# Editing a nanobody against a bacterial monooxygenase

The target was an antibiotic biosynthesis monooxygenase from a Pseudonocardiales bacterium: MTNDHEVVDQAVVVIAHYRAQEGAEDTVAALLAEYSGLVRAEPGCAAFSAHQAYEDPREFVLCERYRDRTAFDQHCTSPHYLSIARDRIRPLLDRRDVTLYKGTLEP

The starting binder was a nanobody (VHH): QVKLEESGGGSVQAGGSLRLSCAASGHLPSNRVMGWFRQVPGKEREGVARINVRTGSTWYADSVRDRFTISQDNAKNTVYLQMNSLKLEDTAIYYCTLVNFPPNKRAPALVVWGQGTQVTVSS

Predicted structure:
């Protein structure tokens, strides 16, 4: 209500590392491409990109940015998260490491 | 279609053992990976163990390494998860999975989930 509240970056930044099981790398890449388009269409998604490593085709990194915690929570309950990421991509992975970061530290 | 039938769940005291079974039926691809995920209430599903049925290659989550062993009986199209030295944190619904990556990249990958079987470890 008051004018003295400072606006701070409430973004949720996600860095995820996936390692595809042997032989699954092309399938994971294709599913990530389909998934990327659906995530970027979310009203709360500011950025989403998935990348395959140059030196190891089984390694992927996902770089994601959501406006705030509510947007991130909505992402995690979306139909495409549940059907593609959880039910189709995740069984194809040997490793999945997901780390959440606060928005930019730079003023 | 491909069906997975899990069995062997139940209750056991900490330190005990259980063996889960997953029988696959239907038109099974020869190059398939079968394995197990588990879900603790309120948490996301996590991978437990897998075996490539053709090569025998296995994978284990760090949390179960050296306590759980995945094996197969190809005559019965069945994989087994031997769970030894069970801990309270192993309590979960265990889901069998079957995955195939066809050599023709245009064909869709097959991913099948079982119905889940409860494992409960008590003190």
């Amino acid at each position: 209500m008051t004018n003295d509240h400072e606006v701070v970056d409430q973004a949720v930044v996600v860095i995820a590392h996936y390692r595809a099981q042997e032989g699954a790398e092309d399938t994971v890449a294709a599913l990530l491409a389909e998934y990327s388009g659906l995530v970027r269409a979310e009203p709360g998604c500011a950025a989403f990109s998935a990348h395959q490593a140059y030196e190891d085709p089984r390694e992927f990194v996902l770089c994601e940015r959501y406006r705030d915690r509510t947007a991130f929570d909505q992402h995690c309950t979306s139909p495409h998260y549940l059907s593609i990421a959880r039910d189709r991509i995740r069984p194809l992975l040997d490793r999945r490491d997901v780390t959440l970061y606060k928005g930019t530290l730079e003023p | 279609q491909v069906k997975l039938e899990e069995s062997g769940g139940g209750s056991v005291q900490a330190g005990g053992s259980l063996r889960l079974s997953c029988a696959a039926s239907g038109h099974l691809p020869s190059n398939r990976v079968m394995g197990w995920f588990r879900q603790v209430p309120g948490k996301e599903r996590e991978g437990v163990a897998r075996i490539n049925v053709r090569t025998g290659s296995t994978w284990y989550a760090d949390s179960v390494r050296d306590r759980f062993t995945i094996s197969q009986d190809n005559a019965k199209n069945t994989v087994y998860l031997q769970m030894n030295s069970l801990k309270l944190e192993d309590t979960a619904i265990y889901y069998c999975t079957l995955v195939n990556f066809p050599p023709n990249k245009r064909a869709p990958a097959l991913v099948v989930w079982g119905q889940g079987t409860q494992v409960t470890v008590s003190s």

The site on the target included Gln21 to Thr27, running from a loop into a helix, along with Tyr81 and a largely helical stretch from Arg86 to Asp94. Residues are numbered sequentially along each chain, without an antibody numbering scheme, and every edit was made to the binder. All structures and binding outcomes here were computed, and none was measured.

## 1. Arg50 to Trp, Val99 to Met, Lys105 to Thr

Together these edits lowered predicted affinity relative to the starting design, which remained the current lead. Arg50 in CDR2 had formed a salt bridge with target Asp94, while in CDR3 Val99 had rested on target Leu92 and Lys105 had paired with target Asp26. The variant could not be placed reliably, perhaps because both positive charges were gone.

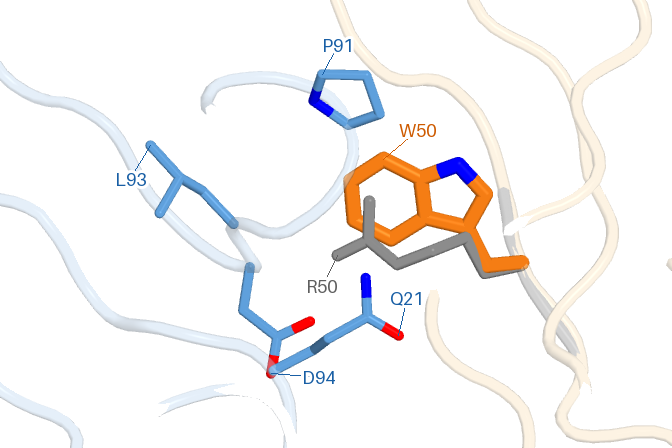
Arg50 to Trp overlaid on the earlier pose near target Gln21 and Asp94, with the old side chain gray, the new one orange and target residues blue. Here and below, any dashes link polar atoms that lie close in one sampled model; the text follows the consensus of the predictions, so the two can differ.

## 2. Phe101 to Leu

Predicted binding was greatly improved, and this variant became the current lead. In CDR3, Phe101 had lain against target Gln21, Gly23, Ala24 and Leu92, whereas leucine only grazed Gln21 to Ala24. However, binder Val99 now reached target Pro91, and binder Ala109 met target Thr27 and hydrogen-bonded to it through the backbone. The smaller side chain may have let the loop settle differently.

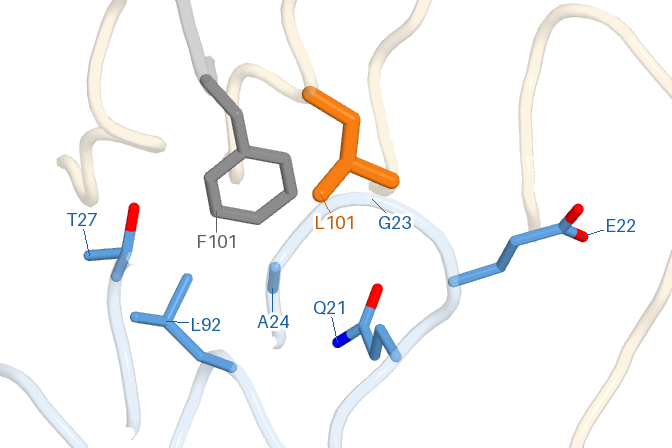
Phe101 to Leu beside target Gln21, Gly23, Ala24 and Leu92.

## 3. Ala109 to Pro

This variant was expected to be a much weaker binder. Ala109 in CDR3 had touched target Thr27 and Leu92, and no dependable pose emerged without it. Proline restricts the backbone and lacks an amide hydrogen, so it may have disrupted the hydrogen bond to Thr27.

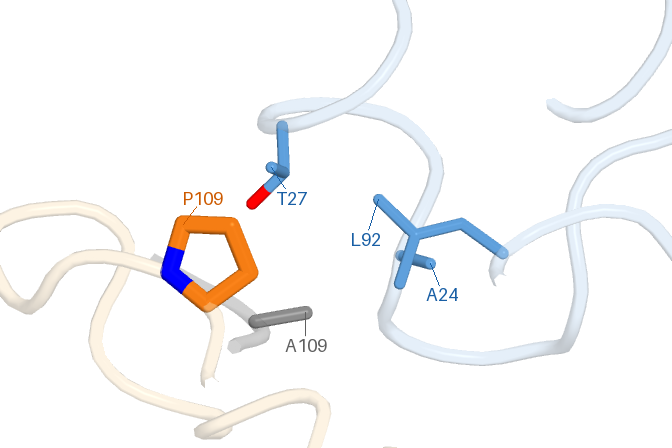
Ala109 to Pro overlaid on the earlier pose near target Thr27 and Leu92.

## 4. Lys105 to Tyr

Predicted affinity was far lower, and the binding mode became uncertain. Lys105 had only brushed target Asp26 in the current lead, so direct contact explained little. Its charge may still have suited this acidic patch.

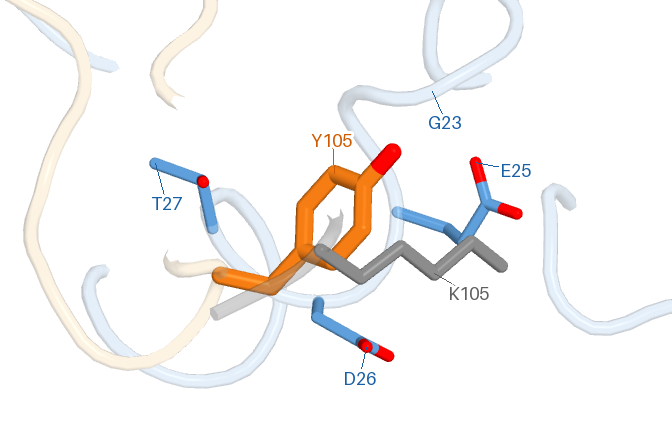
Lys105 to Tyr near target Glu25 and Asp26.

## 5. Pro29 to Ser

Predicted binding improved, and Ser29 was carried forward. Neither residue at this CDR1 position made lasting contact with the target. Elsewhere, binder Leu101 settled against target Ala24, while framework Glu44 lost its salt bridge to target Arg96. Any benefit was probably indirect.

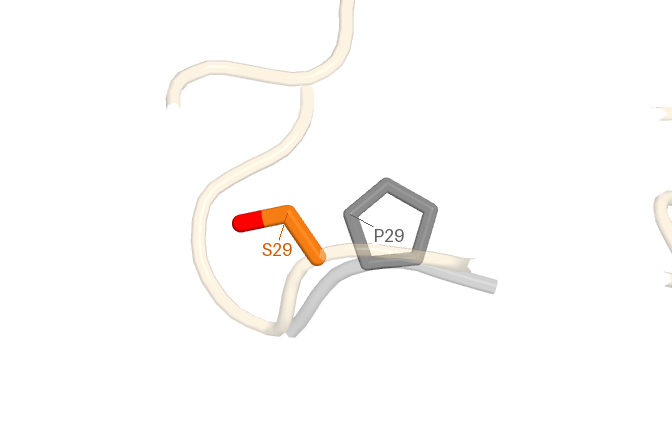
Pro29 to Ser, with no target residue close enough to be drawn.

## 6. Val33 to Ala, Leu101 to Ala, Lys105 to Arg

The combination sharply reduced predicted binding and left no trustworthy pose. Val33 in CDR1 had touched target Gln21, Leu101 had touched target Ala24, and Lys105 had by now formed salt bridges with target Glu25 and Asp26. Arginine kept the charge, so the shortened side chains were plausible causes, though neither was tested alone.

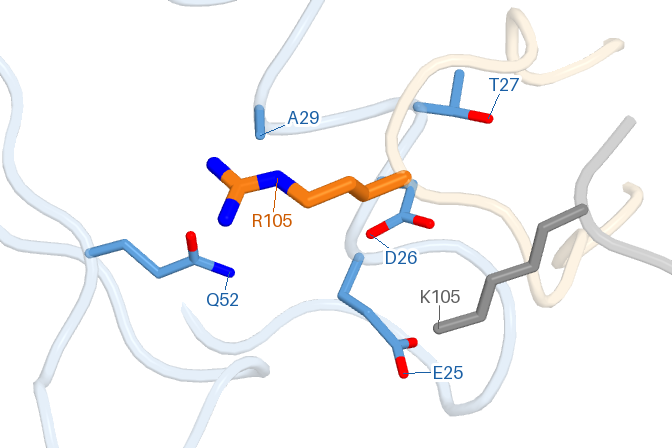
Lys105 to Arg overlaid on the earlier pose near target Glu25 and Asp26.

## 7. Val111 to Tyr

A much weaker binder was predicted. Val111 in CDR3 had sat against target Pro91 and Leu92. Tyrosine instead leaned on target Arg88 and hydrogen-bonded to its backbone, and the whole nanobody shifted. Despite new polar contacts, framework Phe37 lost target Arg90, and framework Glu44 lost target Tyr81 and Arg90. The ring was probably too large for valine's place.

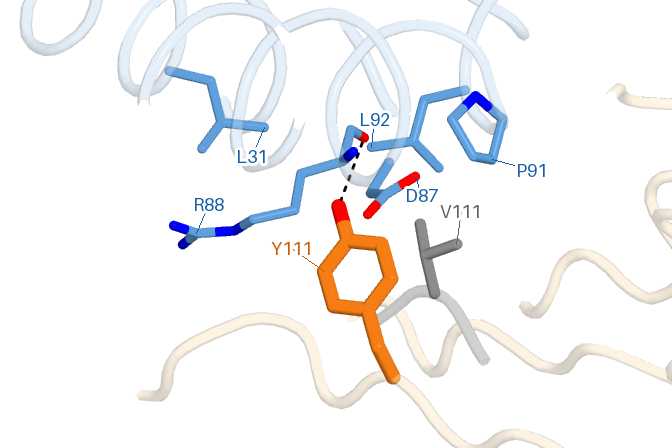
Val111 to Tyr among target Arg88, Pro91 and Leu92.

## 8. Arg50 to Asn, Leu101 to Phe, Val111 to Ser

Predicted affinity dropped steeply, and the variant's position was unresolved. Asparagine could not reproduce the salt bridge from Arg50 to target Asp94, phenylalanine added bulk beside target Ala24, and serine put a polar group where Val111 had met target Pro91 and Leu92. These effects could not be separated.

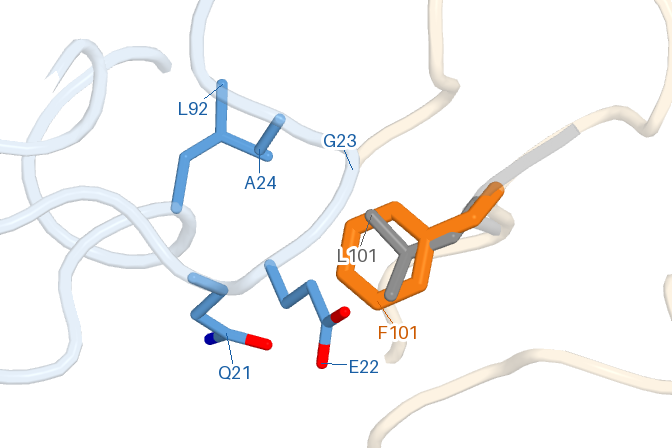
Leu101 to Phe overlaid on the earlier pose near target Gly23, Ala24 and Leu92.

## 9. Ala109 to Ile

Predicted binding was reduced. Isoleucine touched target Ala24 as well as Thr27, but the backbone hydrogen bond to Thr27 disappeared, and binder Leu101 lost its contact with Ala24. The extra bulk seemed to cost more than it contributed.

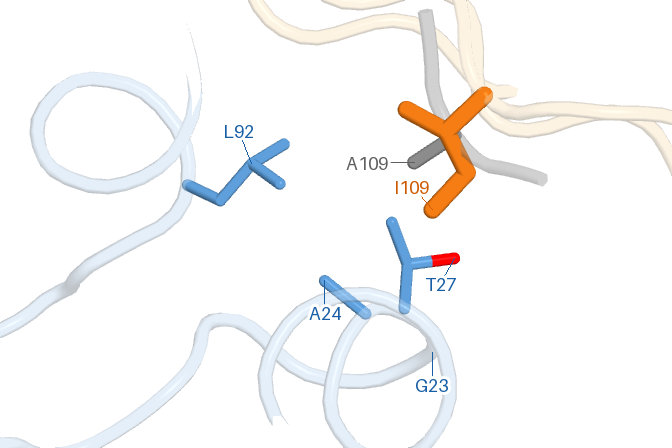
Ala109 to Ile beside target Ala24 and Thr27.

## 10. Lys105 to Phe

This variant had far lower predicted affinity and no well-defined pose. Phenylalanine could not replace the salt bridges to target Glu25 and Asp26. Together with the tyrosine result, this suggested that the patch preferred a positive charge to an aromatic ring.

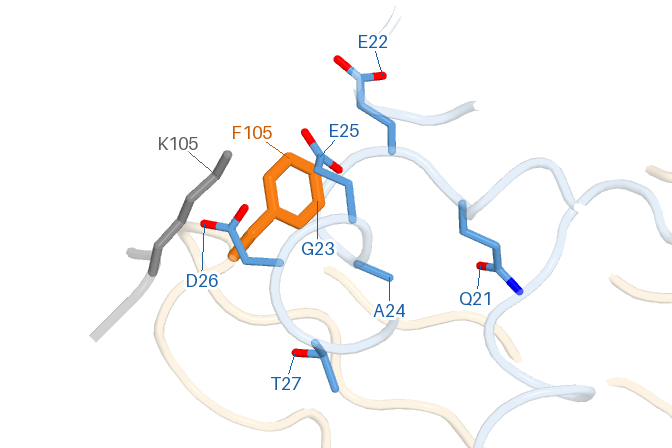
Lys105 to Phe overlaid on the earlier pose near target Glu25 and Asp26.

## 11. Arg50 to Thr, Leu101 to Ile, Val111 to Leu

These edits were expected to give a much weaker binder, and the modelled placement was unreliable. Threonine removed the charge facing target Asp94, while the other edits reshaped hydrophobic side chains at target Ala24 and at Pro91 and Leu92. No single edit could be blamed.

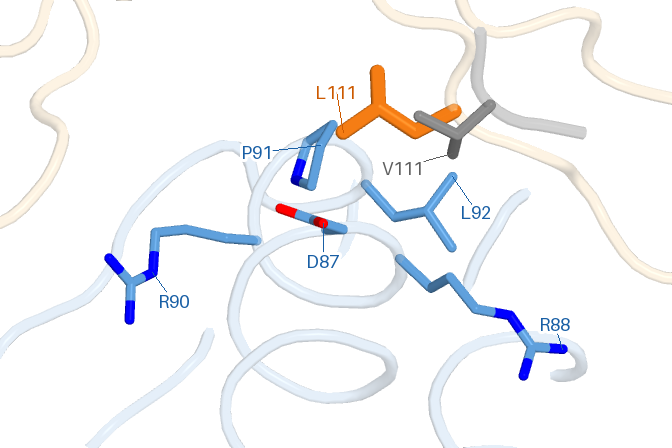
Val111 to Leu overlaid on the earlier pose near target Pro91 and Leu92.

## 12. Leu101 to Pro

Predicted binding was greatly reduced. Leucine had rested on target Ala24, but proline kept no consistent contact with the target. Its short ring may have lacked the reach, or its rigid backbone may have distorted CDR3.

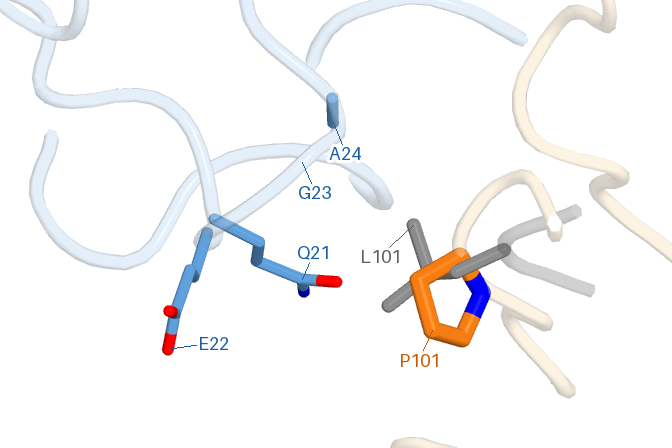
Leu101 to Pro near target Gly23 and Ala24.

## 13. Ala109 to Leu

Predicted affinity fell a long way, and no credible pose was found. As with isoleucine, a larger side chain probably crowded the close approach that had let Ala109 hydrogen-bond to target Thr27.

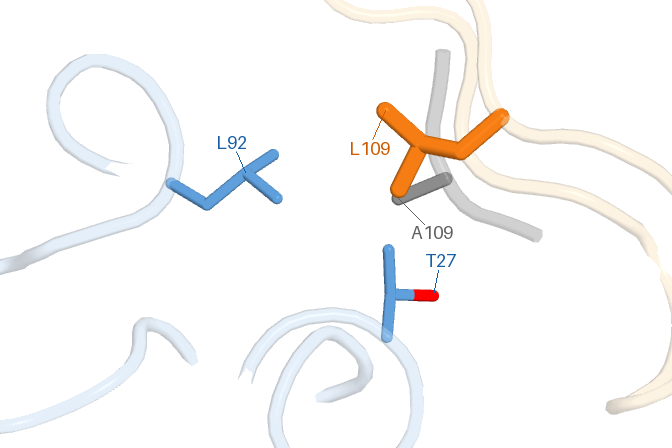
Ala109 to Leu near target Thr27 and Leu92.

## 14. Val99 to Leu, Ala109 to Gly, Val111 to Ile

This variant was predicted to bind far more weakly, in an uncertain orientation. Both valines had sat against target Pro91 and Leu92, and Ala109 against target Thr27. Enlarging the valines may have spoiled a snug fit, while glycine removed a methyl group and may have loosened the loop.

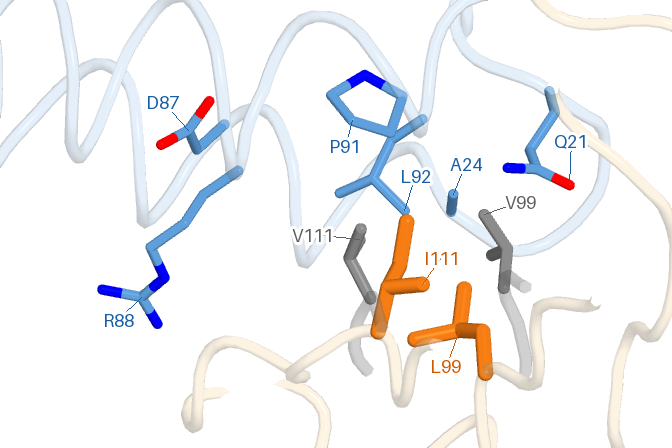
Val111 to Ile and Val99 to Leu near target Pro91 and Leu92.

## 15. Pro108 to Phe

Predicted affinity was lower. Pro108 in CDR3 had only skimmed target Thr27, whereas phenylalanine lay against target Asp26, Thr27 and Ala30, and binder Glu44 regained target Arg96. These added contacts did not explain the decline, though proline may have helped shape the loop.

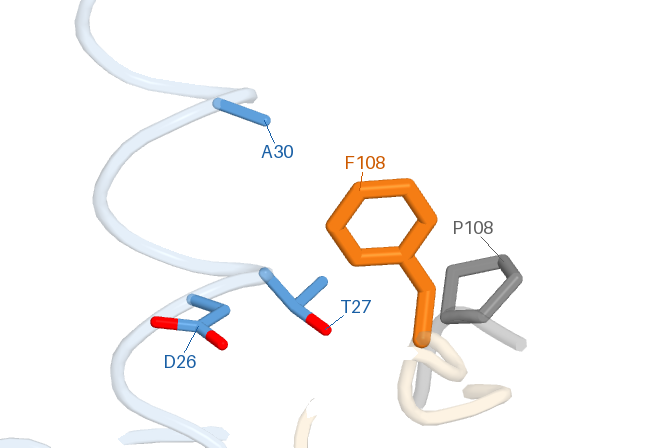
Pro108 to Phe beside target Asp26, Thr27 and Ala30.

## 16. Leu101 to Phe, Pro108 to Lys, Val111 to Tyr

Predicted binding was much reduced, with no settled pose. The original residues had lain by target Ala24, Thr27 and the Pro91–Leu92 pair, respectively. Tyr111 alone had already caused a large predicted loss and may have been enough here.

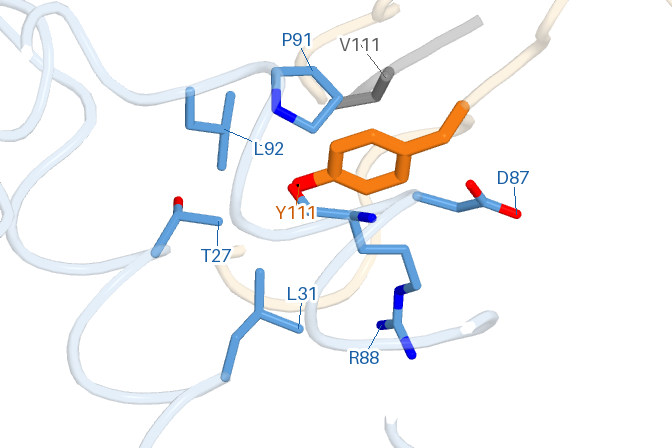
Val111 to Tyr near target Arg88, Pro91 and Leu92.

## 17. Thr55 to Asp, Leu101 to Phe, Lys105 to Arg

Predicted binding was essentially unchanged, so the current lead stayed. Position 55 in CDR2 made no persistent target contact before or after. Phe101 touched target Gly23 as well as Ala24, and Arg105 kept the salt bridge to target Glu25 but not Asp26. Phenylalanine at 101 therefore seemed tolerable in this setting.

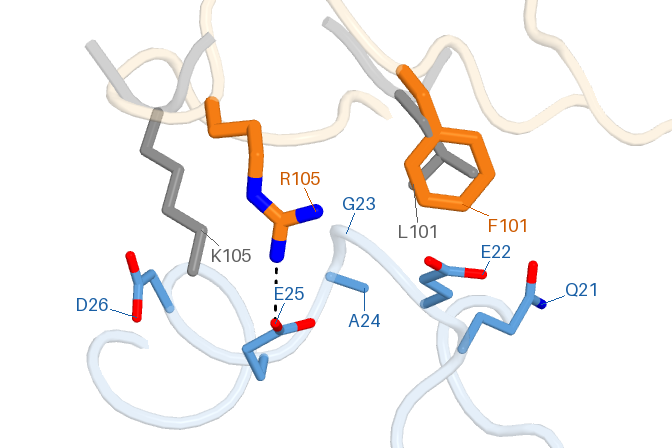
Leu101 to Phe and Lys105 to Arg near target Gly23, Ala24, Glu25 and Asp26.

## 18. Arg50 to His, Trp59 to Tyr, Leu101 to Ile

This variant was expected to be a stronger binder and became the current lead. His50 gave up arginine's salt bridge and hydrogen bond to target Asp94 but stayed against it and hydrogen-bonded to target Gln21. Tyr59 in CDR2 grazed Asp94, as tryptophan had. Ile101 touched target Gly23 instead of Ala24, and framework Arg45 gained a backbone hydrogen bond to target Arg90. The credit belonged to the set, which showed that the Asp94 salt bridge could be spared.

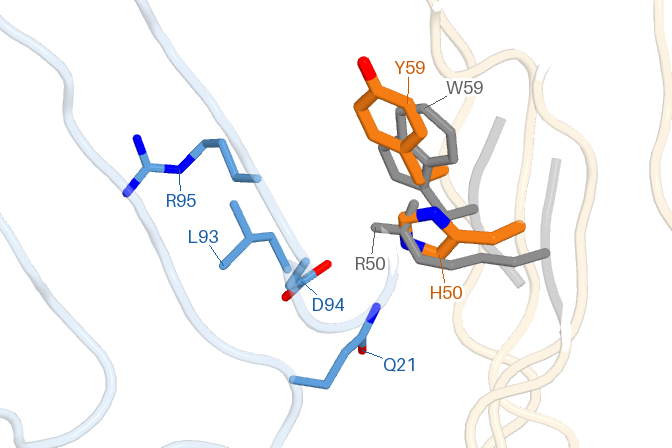
Arg50 to His and Trp59 to Tyr near target Gln21 and Asp94.

## 19. His50 to Arg, Pro103 to Ser, Ala109 to Pro

Predicted affinity was much lower, and the pose could not be established. His50 had linked target Gln21 and Asp94, Pro103 in CDR3 had made no stable contact, and Ala109 had held target Thr27. Pro109, already unfavorable alone, was the likeliest cause.

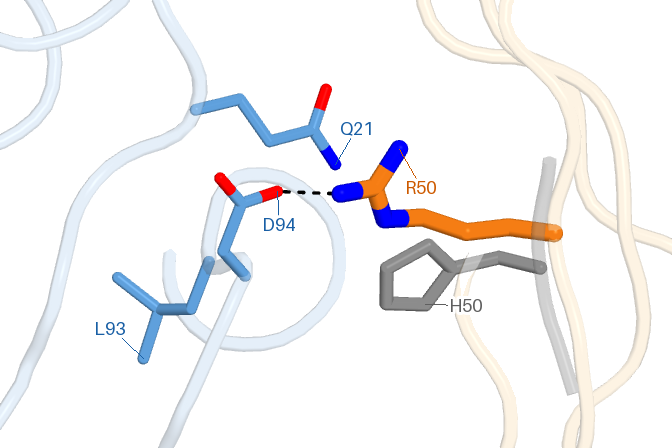
His50 to Arg near target Gln21 and Asp94.

## What this target wants from a binder

The best design came from variant 18 and differed from the start by Pro29 to Ser, Arg50 to His, Trp59 to Tyr and Phe101 to Ile. Its predicted binding was far better than the starting design's, and its interface was modelled with confidence.

Its sequence was: QVKLEESGGGSVQAGGSLRLSCAASGHLSSNRVMGWFRQVPGKEREGVAHINVRTGSTYYADSVRDRFTISQDNAKNTVYLQMNSLKLEDTAIYYCTLVNIPPNKRAPALVVWGQGTQVTVSS

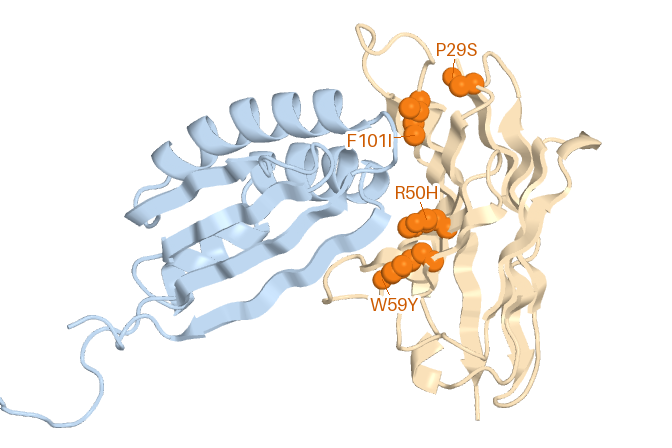
The final complex, with the target pale blue, the binder pale orange and side chains that differ from the start as orange spheres.

The predictions favor compact hydrophobic side chains, binder Val99 and Val111, against target Pro91 and Leu92, with framework Phe37 and Trp113 also covering Pro91. They favor a small residue, Ala109, whose backbone can hydrogen-bond to target Thr27, and a positive charge at binder position 105 facing target Glu25 and Asp26. Leucine or isoleucine suited binder position 101 beside target Gly23 and Ala24, although phenylalanine was tolerated in one combination.

Binder His50 fitted between target Gln21 and Asp94, but was only tested alongside other edits. The framework pairings of Glu44 with target Tyr81 and Arg90, and of Arg45 with target Asp87, were also part of the final interface, though neither binder residue was edited.

The predictions argue against proline at binder positions 101 and 109, larger side chains at 109, and aromatic rings at 105, 108 and 111. Extra contacts were no guarantee of better predicted binding, especially when they displaced existing ones.